Engineer: A tyrosine on one of the target's helices meets two of the nanobody's loops. The target is a bacterial DUF952 domain-containing protein, and both chains are numbered sequentially, without an antibody scheme.

Target: MLIIDTILHITKRKQWEQAKFAGIYQSESFESEGFIHCSTPQQITRVANYLFANQTGLVLLVIDAEKVTAEIRYETAEVDGELFPHIYGALNIDAVFKVIDFEPNQDGLFQLPKEV

Starting nanobody: QVQLQESGGGLVQPGGSLRLSCAASGLTDSKLPYGWFRQAPGKEREFVAMIGPIDTPKDYADSVKGRFTISRDNGKNTVYLQMDSLKPEDTAVYYCAAGEQSDGGPFFDHSWGSWGQGTQVTVSS

Modelled complex:
């Protein structure tokens, strides 16, 4: 049985489709920050509900951290804050092993998909 | 640009209550999360409470749980902090902040995008 070191990234479906065509993925904030924000499965619901509530047209990228070619750092910007995975470089798309439609419930909030 | 203006601070006795308001103006987006922070003299700014875009989720620092309540009125673009059972330790300048990151969020792993000027809360007998 394989245990995949899984990290997650929320993005727009259209942005992911463009990235698949181009062969690499960069988030919208990548140019200004130099890394892609990711979450663990334990972190994603809280992130989604604070940042993406009521938003549709999203996908959840399920990433095998061991296949990511760029450096991954677990970092925080807040004092005594929670550590989050950051990908310091463009994401090679072959590291993404599932892409899940990520839509809010009727109340505008998200839950961790069963497929994770 | 979101511009934030706090109000409602003042002097209160221990055990008393205050309600802080944070009026948001400029380029406001009802999808933004908001937070309250505070800074006592000689100390670093610390997290107090935060609220998601649709009046949920809500999170609080352990030191204020059960005493403070964050809420928002998106029709008025205003965030509130109801502070009950106030203690001398709550004395600080209170700041409102708005999140602006769309793909990972400042209050989880990056700085908040916009800050108010602060309002003084003094709890003293």
């Amino acid at each position: 049985m394989l245990i995949i070191d899984t990290i997650l990234h929320i993005t727009k479906r259209k942005q992911w489709e463009q990235a698949k065509f181009a062969g690499i993925y960069q988030s919208e904030s990548f140019e200004s920050e130099g890394f892609i924000h990711c979450s663990t499965p334990q972190q994603i619901t809280r992130v989604a509900n604070y940042l993406f509530a009521n938003q549709t047209g999203l996908v959840l990228l399920v990433i095998d951290a061991e296949k990511v070619t760029a450096e991954i750092r677990y970092e925080t910007a807040e004092v005594d804050g929670e550590l989050f995975p950051h990908i310091y470089g463009a994401l090679n798309i072959d590291a993404v092993f599932k892409v899940i439609d990520f839509e809010p419930n009727q109340d505008g909030l998200f839950q961790l998909p069963k497929e994770v | 640009q979101v511009q934030l203006q706090e109000s409602g601070g003042g002097l209160v006795q221990p055990g008393g209550s205050l309600r802080l308001s944070c009026a948001a103006s400029g380029l406001t987006d009802s999808k933004l999360p908001y937070g309250w922070f505070r800074q006592a003299p000689g100390k670093e700014r610390e997290f107090v409470a935060m609220i998601g875009p649709i009046d949920t989720p809500k999170d609080y620092a352990d030191s204020v749980k059960g005493r403070f309540t964050i809420s928002r009125d998106n029709g008025k673009n205003t965030v509130y902090l109801q502070m009950d059972s106030l203690k001398p330790e709550d004395t600080a300048v209170y700041y409102c902040a708005a999140g602006e990151q769309s793909d990972g969020g400042p209050f989880f792993d990056h700085s908040w995008g916009s800050w108010g000027q602060g309002t003084q809360v003094t709890v003293s007998s």

What surrounds that tyrosine?

Analyst: It is target Tyr50, with Arg46, Val47 and Leu51 on the same helix. The binder's CDR2 lies against it, while CDR3 also reaches target His37, Phe84 and His86. All structures and outcomes here are computed, not measured.

Engineer: Binder Gly52, in CDR2, only grazes target Tyr50. Briefly, glycine 52 to arginine and binding?

Analyst: The mutation is predicted to impair it, and no reliable pose emerges. Arginine may be too bulky here. Glycine stays.

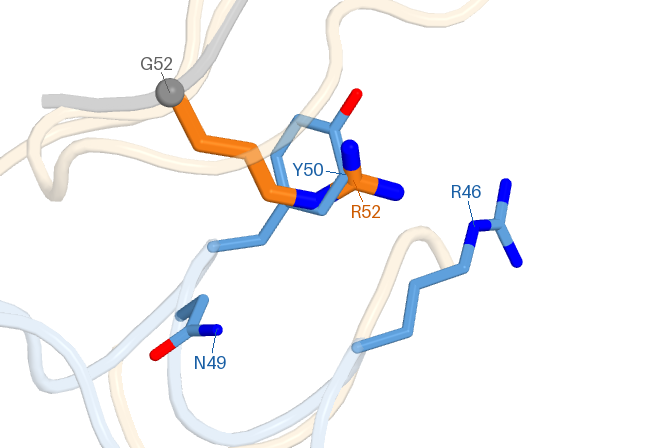
Glycine 52 to arginine, overlaid on the earlier pose near target Arg46, Asn49 and Tyr50, with the old side chain gray, the new one orange and target residues blue. In every panel, a dashed line is a polar contact in that particular model; the text counts only contacts that most of the models share.

Engineer: In CDR3, His110 hydrogen-bonds to target Glu33 and rests against His37. Does histidine 110 to valine improve binding?

Analyst: No, predicted binding is worse, with the binder's placement uncertain. Valine's side chain cannot hydrogen-bond to a glutamate, which probably matters. Histidine stays.

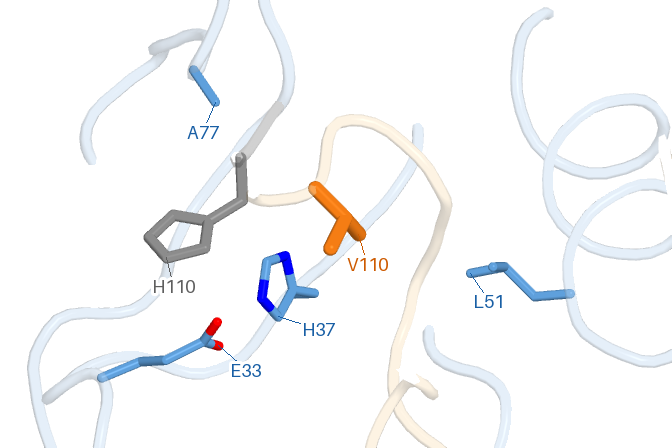
Histidine 110 to valine, with target Glu33 and His37.

Engineer: Also in CDR3, Gly104 brushes target His37, while Asp109 hydrogen-bonds to His37 and His86 and contacts Phe84. What's the verdict on glycine 104 to valine with aspartate 109 to glutamate?

Analyst: Favourable: predicted binding improves, making this the best design so far. Val104 lightly touches target Ser29, Glu33, His37 and Leu51, and Glu109 trades the histidines for a backbone hydrogen bond to Glu78. Binder Phe108 leaves target Arg46, Val47 and Tyr50, while binder Pro106 gains Tyr50 and Phe107 gains Arg46. The loop seems to reseat itself, though neither mutation can be credited alone.

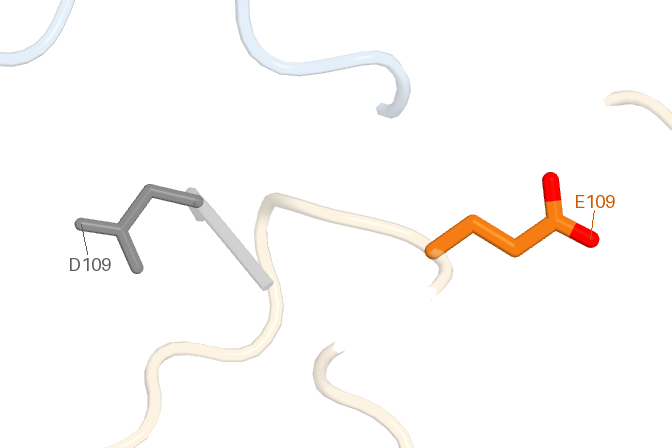
Aspartate 109 to glutamate, with the old binder overlaid on the new pose and no target residue near enough to draw.

Engineer: Next along the loop, Gly105 just brushes target Leu51. How does glycine 105 to asparagine affect binding?

Analyst: It greatly improves predicted binding, and the design becomes the best so far. Asn105 sits against target His37 and Phe84, and binder Phe107 gains Val79 and Asp80, although framework Phe37 loses Val79. Asparagine plausibly fills an empty space and steadies the loop.

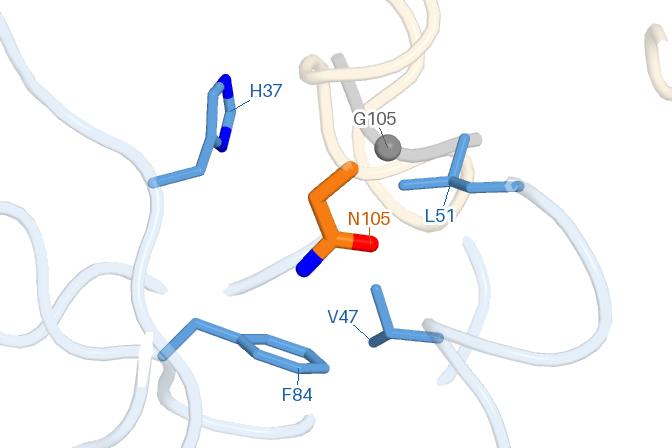
Glycine 105 to asparagine, with target His37, Val47, Leu51 and Phe84.

Engineer: With Asn105 against target His37 and Phe84, does asparagine 105 to leucine improve binding?

Analyst: No, it is expected to be far worse, and the pose is unreliable. Leucine is similar in size, so filling space is apparently not enough. The flat, polar amide may suit the neighbouring histidine better, and it stays.

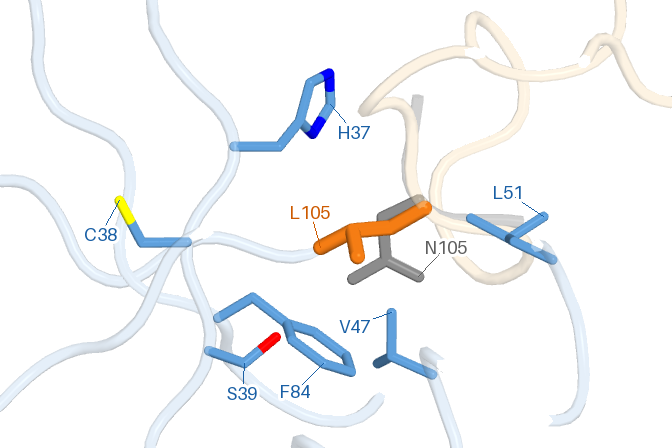
Asparagine 105 to leucine, with target His37, Ser39, Val47 and Phe84.

Engineer: CDR3's Phe107 contacts target Arg46, Val47, Tyr50, Val79, Asp80 and Phe84, and forms backbone hydrogen bonds with Glu78 and Val79. What's the verdict on phenylalanine 107 to arginine?

Analyst: Unfavourable, with much weaker predicted binding and no dependable pose. Arginine would put a positive charge in a largely hydrophobic pocket beside target Arg46, which likely explains it. The ring stays.

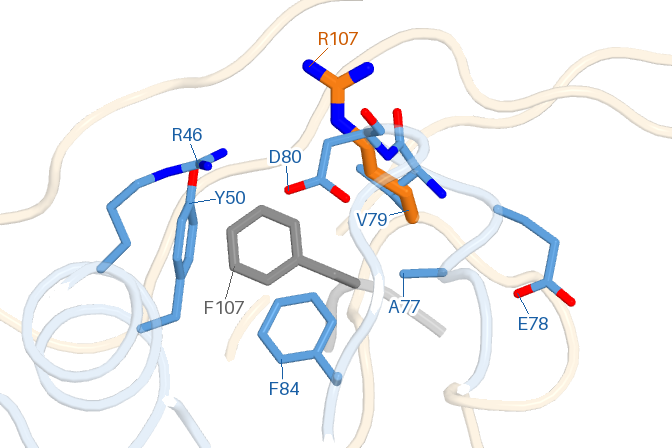
Phenylalanine 107 to arginine, overlaid on the earlier pose near target Arg46, Tyr50, Val79 and Phe84.

Engineer: In CDR2, Pro57 lies against target Asn49 and Tyr50. Briefly, proline 57 to isoleucine and binding?

Analyst: It sharply impairs predicted binding. Ile57 keeps both contacts, but binder Thr56 loses target Leu109. Proline's rigid ring may hold the loop in shape, so it remains.

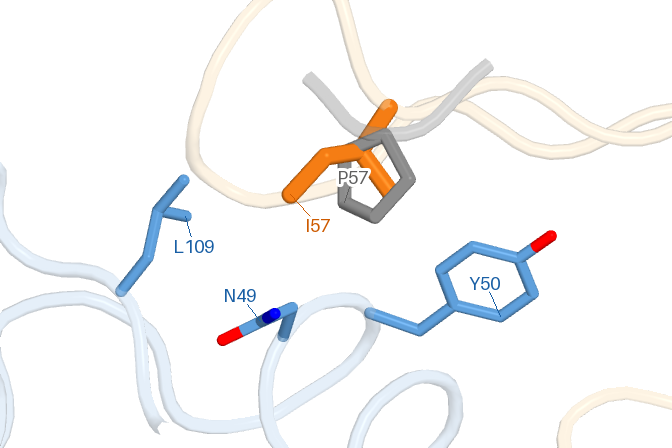
Proline 57 to isoleucine, with target Asn49, Tyr50 and Leu109.

Engineer: CDR1's Lys31 touches target Gln55, and CDR3's Phe108 now lies on Glu75, Thr76, Ala77, Phe84 and His86. Does lysine 31 to isoleucine with phenylalanine 108 to histidine improve binding?

Analyst: No, modelled binding is far worse, without a trustworthy pose. A smaller, more polar ring may cover those target strands poorly, but losing the lysine could also be responsible. Neither mutation is kept.

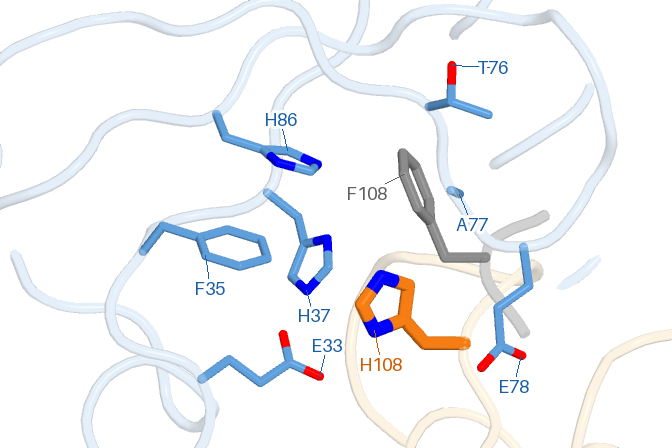
Phenylalanine 108 to histidine, with target Thr76, Ala77 and His86.

Engineer: CDR2's Met50 bridges target Tyr50 and Val79, and Pro57 still meets Asn49 and Tyr50. What's the verdict on methionine 50 to isoleucine with proline 57 to alanine?

Analyst: Unfavourable: predicted binding falls steeply, so both are dropped. Ile50 no longer reaches target Val79, and Ala57 touches only Asn49. Binder Thr56 again loses Leu109, and binder Asp59 loses its backbone hydrogen bond to Tyr50. Shorter reach and a looser loop could both contribute.

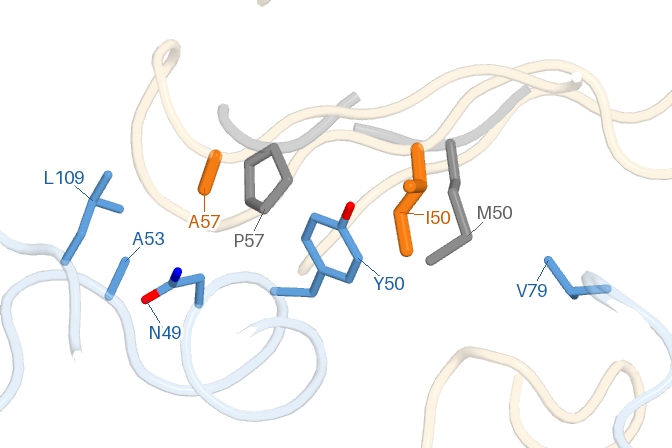
Proline 57 to alanine and methionine 50 to isoleucine, with target Asn49, Tyr50 and Val79.

Engineer: Pro53, also in CDR2, rests on target Tyr50 and Ala53. What does proline 53 to arginine do to binding?

Analyst: It improves it in the prediction, giving a new best design so far. Arg53 makes a backbone-to-backbone hydrogen bond with target Tyr50, lies along Leu51, Phe52 and Gln55, and hydrogen-bonds to the backbone of Ala53. Elsewhere, binder Asp103 swaps a bond to Ser27 for one to Ser29, and binder Ile54 leaves Leu109. Arginine's reach and hydrogen-bond donors, which proline lacks, probably suit the end of this helix.

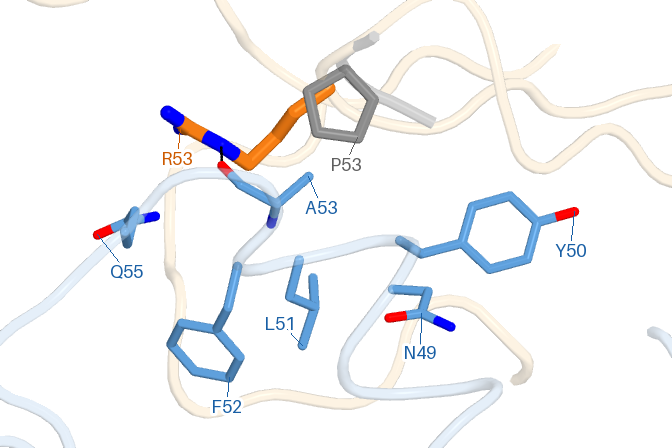
Proline 53 to arginine, with target Tyr50, Leu51, Phe52, Ala53 and Gln55.

Engineer: Beside it, Ile54 touches target Ala53, and Pro57 remains on Asn49 and Tyr50. Does isoleucine 54 to valine with proline 57 to phenylalanine improve binding?

Analyst: No, computed binding is much worse, and neither carries forward. Val54 keeps target Ala53, Phe57 adds Leu109, and binder Lys58 gains a backbone hydrogen bond to Tyr50. However, binder Thr56 loses Leu109 and Asp59 loses its packing against Tyr50. Valine's share is unknown, but every replacement of Pro57 has displaced that Thr56 contact, suggesting that loop shape matters.

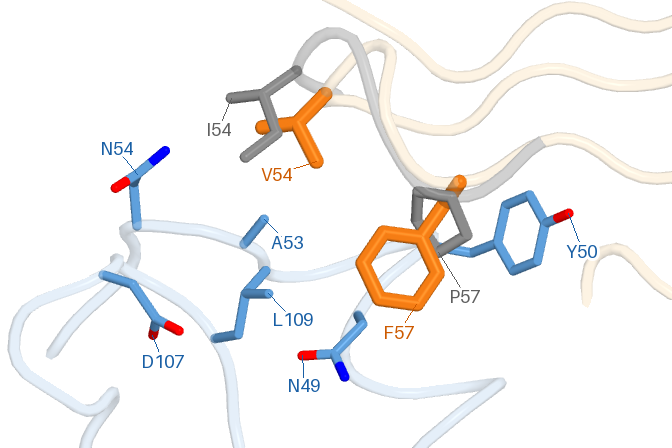
Proline 57 to phenylalanine and isoleucine 54 to valine, with target Asn49, Tyr50, Ala53 and Leu109.

Engineer: Arg53 has its contacts from target Tyr50 to Gln55, while CDR2's Lys58 only skims Tyr50. What's the verdict on arginine 53 to tyrosine with lysine 58 to methionine?

Analyst: Unfavourable, with weaker predicted binding, so both originals stay. Tyr53 makes no lasting contact and Met58 still skims Tyr50. Binder Pro33 gains Tyr50 and Ile54 regains Leu109, but Met50 loses Val79 and Asp103 its backbone bond to Ser29. Losing arginine's network is the likelier cause, though the pairing leaves that open.

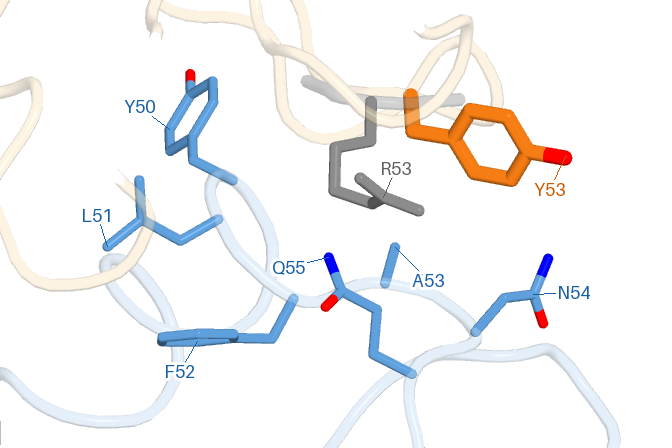
Arginine 53 to tyrosine, with target Leu51, Phe52, Ala53 and Gln55.

Engineer: Gly52 grazes target Tyr50, while CDR2's Asp59 packs against and hydrogen-bonds to it, and forms a salt bridge with Arg46. Briefly, glycine 52 to serine with aspartate 59 to asparagine, and binding?

Analyst: Together they severely impair predicted binding and are discarded. Ser52 presses against target Tyr50, but Asn59 keeps only the backbone hydrogen bond. Binder Met50 also loses Val79, and Thr56 loses Leu109. The missing salt bridge is a plausible cause, as is crowding at binder position 52.

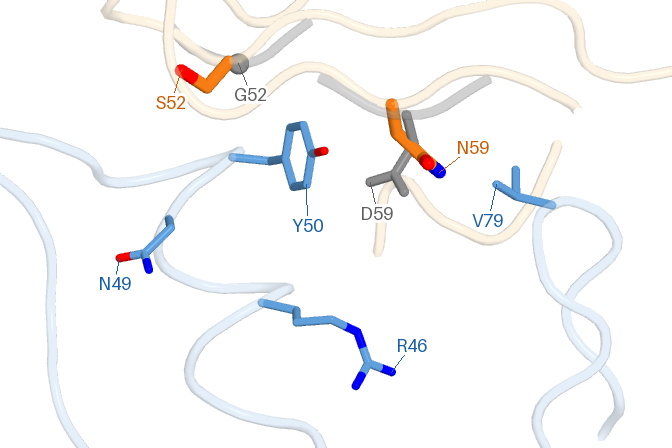
Aspartate 59 to asparagine and glycine 52 to serine, with target Arg46 and Tyr50.

Engineer: In CDR3, Ser102 touches target Phe52, and Glu109 lies against Glu78 with a backbone hydrogen bond. Does serine 102 to threonine with glutamate 109 to isoleucine improve binding?

Analyst: Yes, predicted binding improves, and this is now the best design so far. The contacts are unchanged, so they don't explain it. Removing a negative charge beside target Glu78 may help, as may threonine's extra methyl near Phe52.

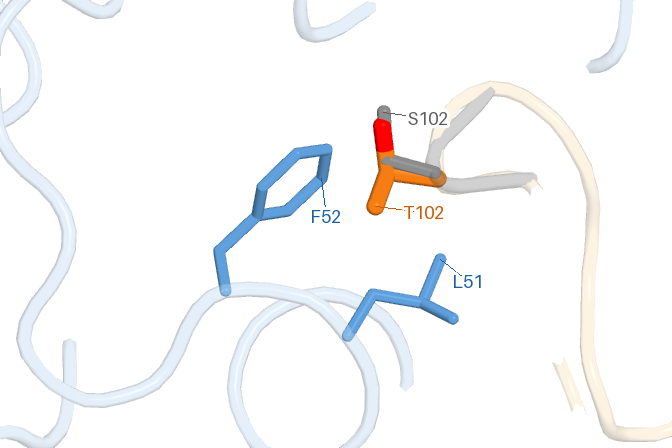
Serine 102 to threonine, with target Leu51 and Phe52.

Engineer: CDR1's Pro33 brushes target Tyr50 and Leu51, and CDR3's Gln101 brushes Ser29 and Leu51. What's the verdict on proline 33 to valine with glutamine 101 to arginine?

Analyst: Neutral. Predicted binding is about the same, and the pair isn't adopted. Val33 settles against target Tyr50, Arg101 against Ser29, and binder Ile54 regains Leu109. Binder Arg53 gains a bond to Leu51's backbone but loses Phe52, Ala53 and Gln55, so gains and losses may cancel.

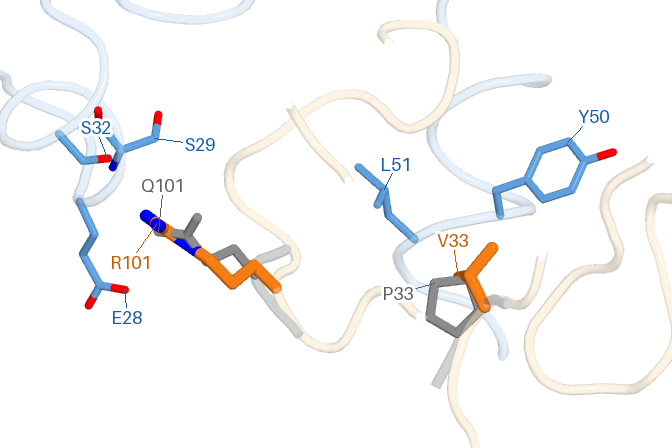
Glutamine 101 to arginine and proline 33 to valine, with target Ser29, Tyr50 and Leu51.

Engineer: Which design is best overall?

Analyst: The one carrying proline 53 to arginine, serine 102 to threonine, glycine 104 to valine, glycine 105 to asparagine and aspartate 109, by way of glutamate, to isoleucine. It is predicted to bind far better than the start, with a confidently modelled interface.

Final nanobody: QVQLQESGGGLVQPGGSLRLSCAASGLTDSKLPYGWFRQAPGKEREFVAMIGRIDTPKDYADSVKGRFTISRDNGKNTVYLQMDSLKPEDTAVYYCAAGEQTDVNPFFIHSWGSWGQGTQVTVSS

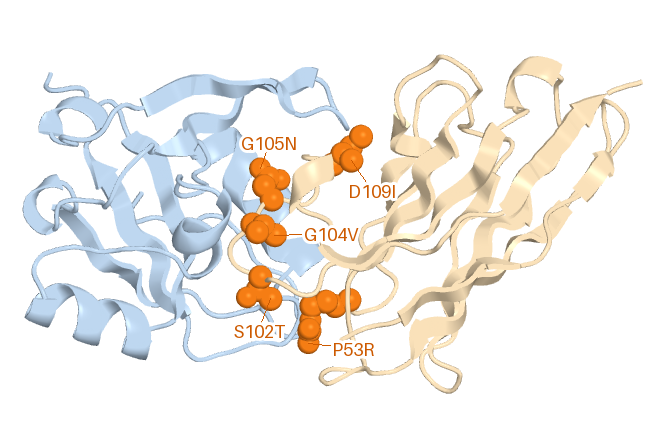
The final complex, with the target pale blue, the binder pale orange and side chains that differ from the start as orange spheres.

Engineer: What does this target want from a binder?

Analyst: In CDR3, the predictions favor aromatic Phe107 between target Tyr50, Val79 and Phe84, a small amide at binder 105 beside His37, and His110 bonding to Glu33. In CDR2, they favor rigid Pro57, tiny Gly52 and a long hydrogen-bond donor, Arg53, at the helix end.

Paired mutations give more tentative support to binder Asp59 opposite target Arg46, Met50 reaching Val79, Phe108 covering the strands and an uncharged residue at 109 beside Glu78. The predictions argue against positive charge at binder 107, aliphatic replacements at 105 or 110, bulk at 52, and giving up the proline at 57, even for a side chain that touches more of the target.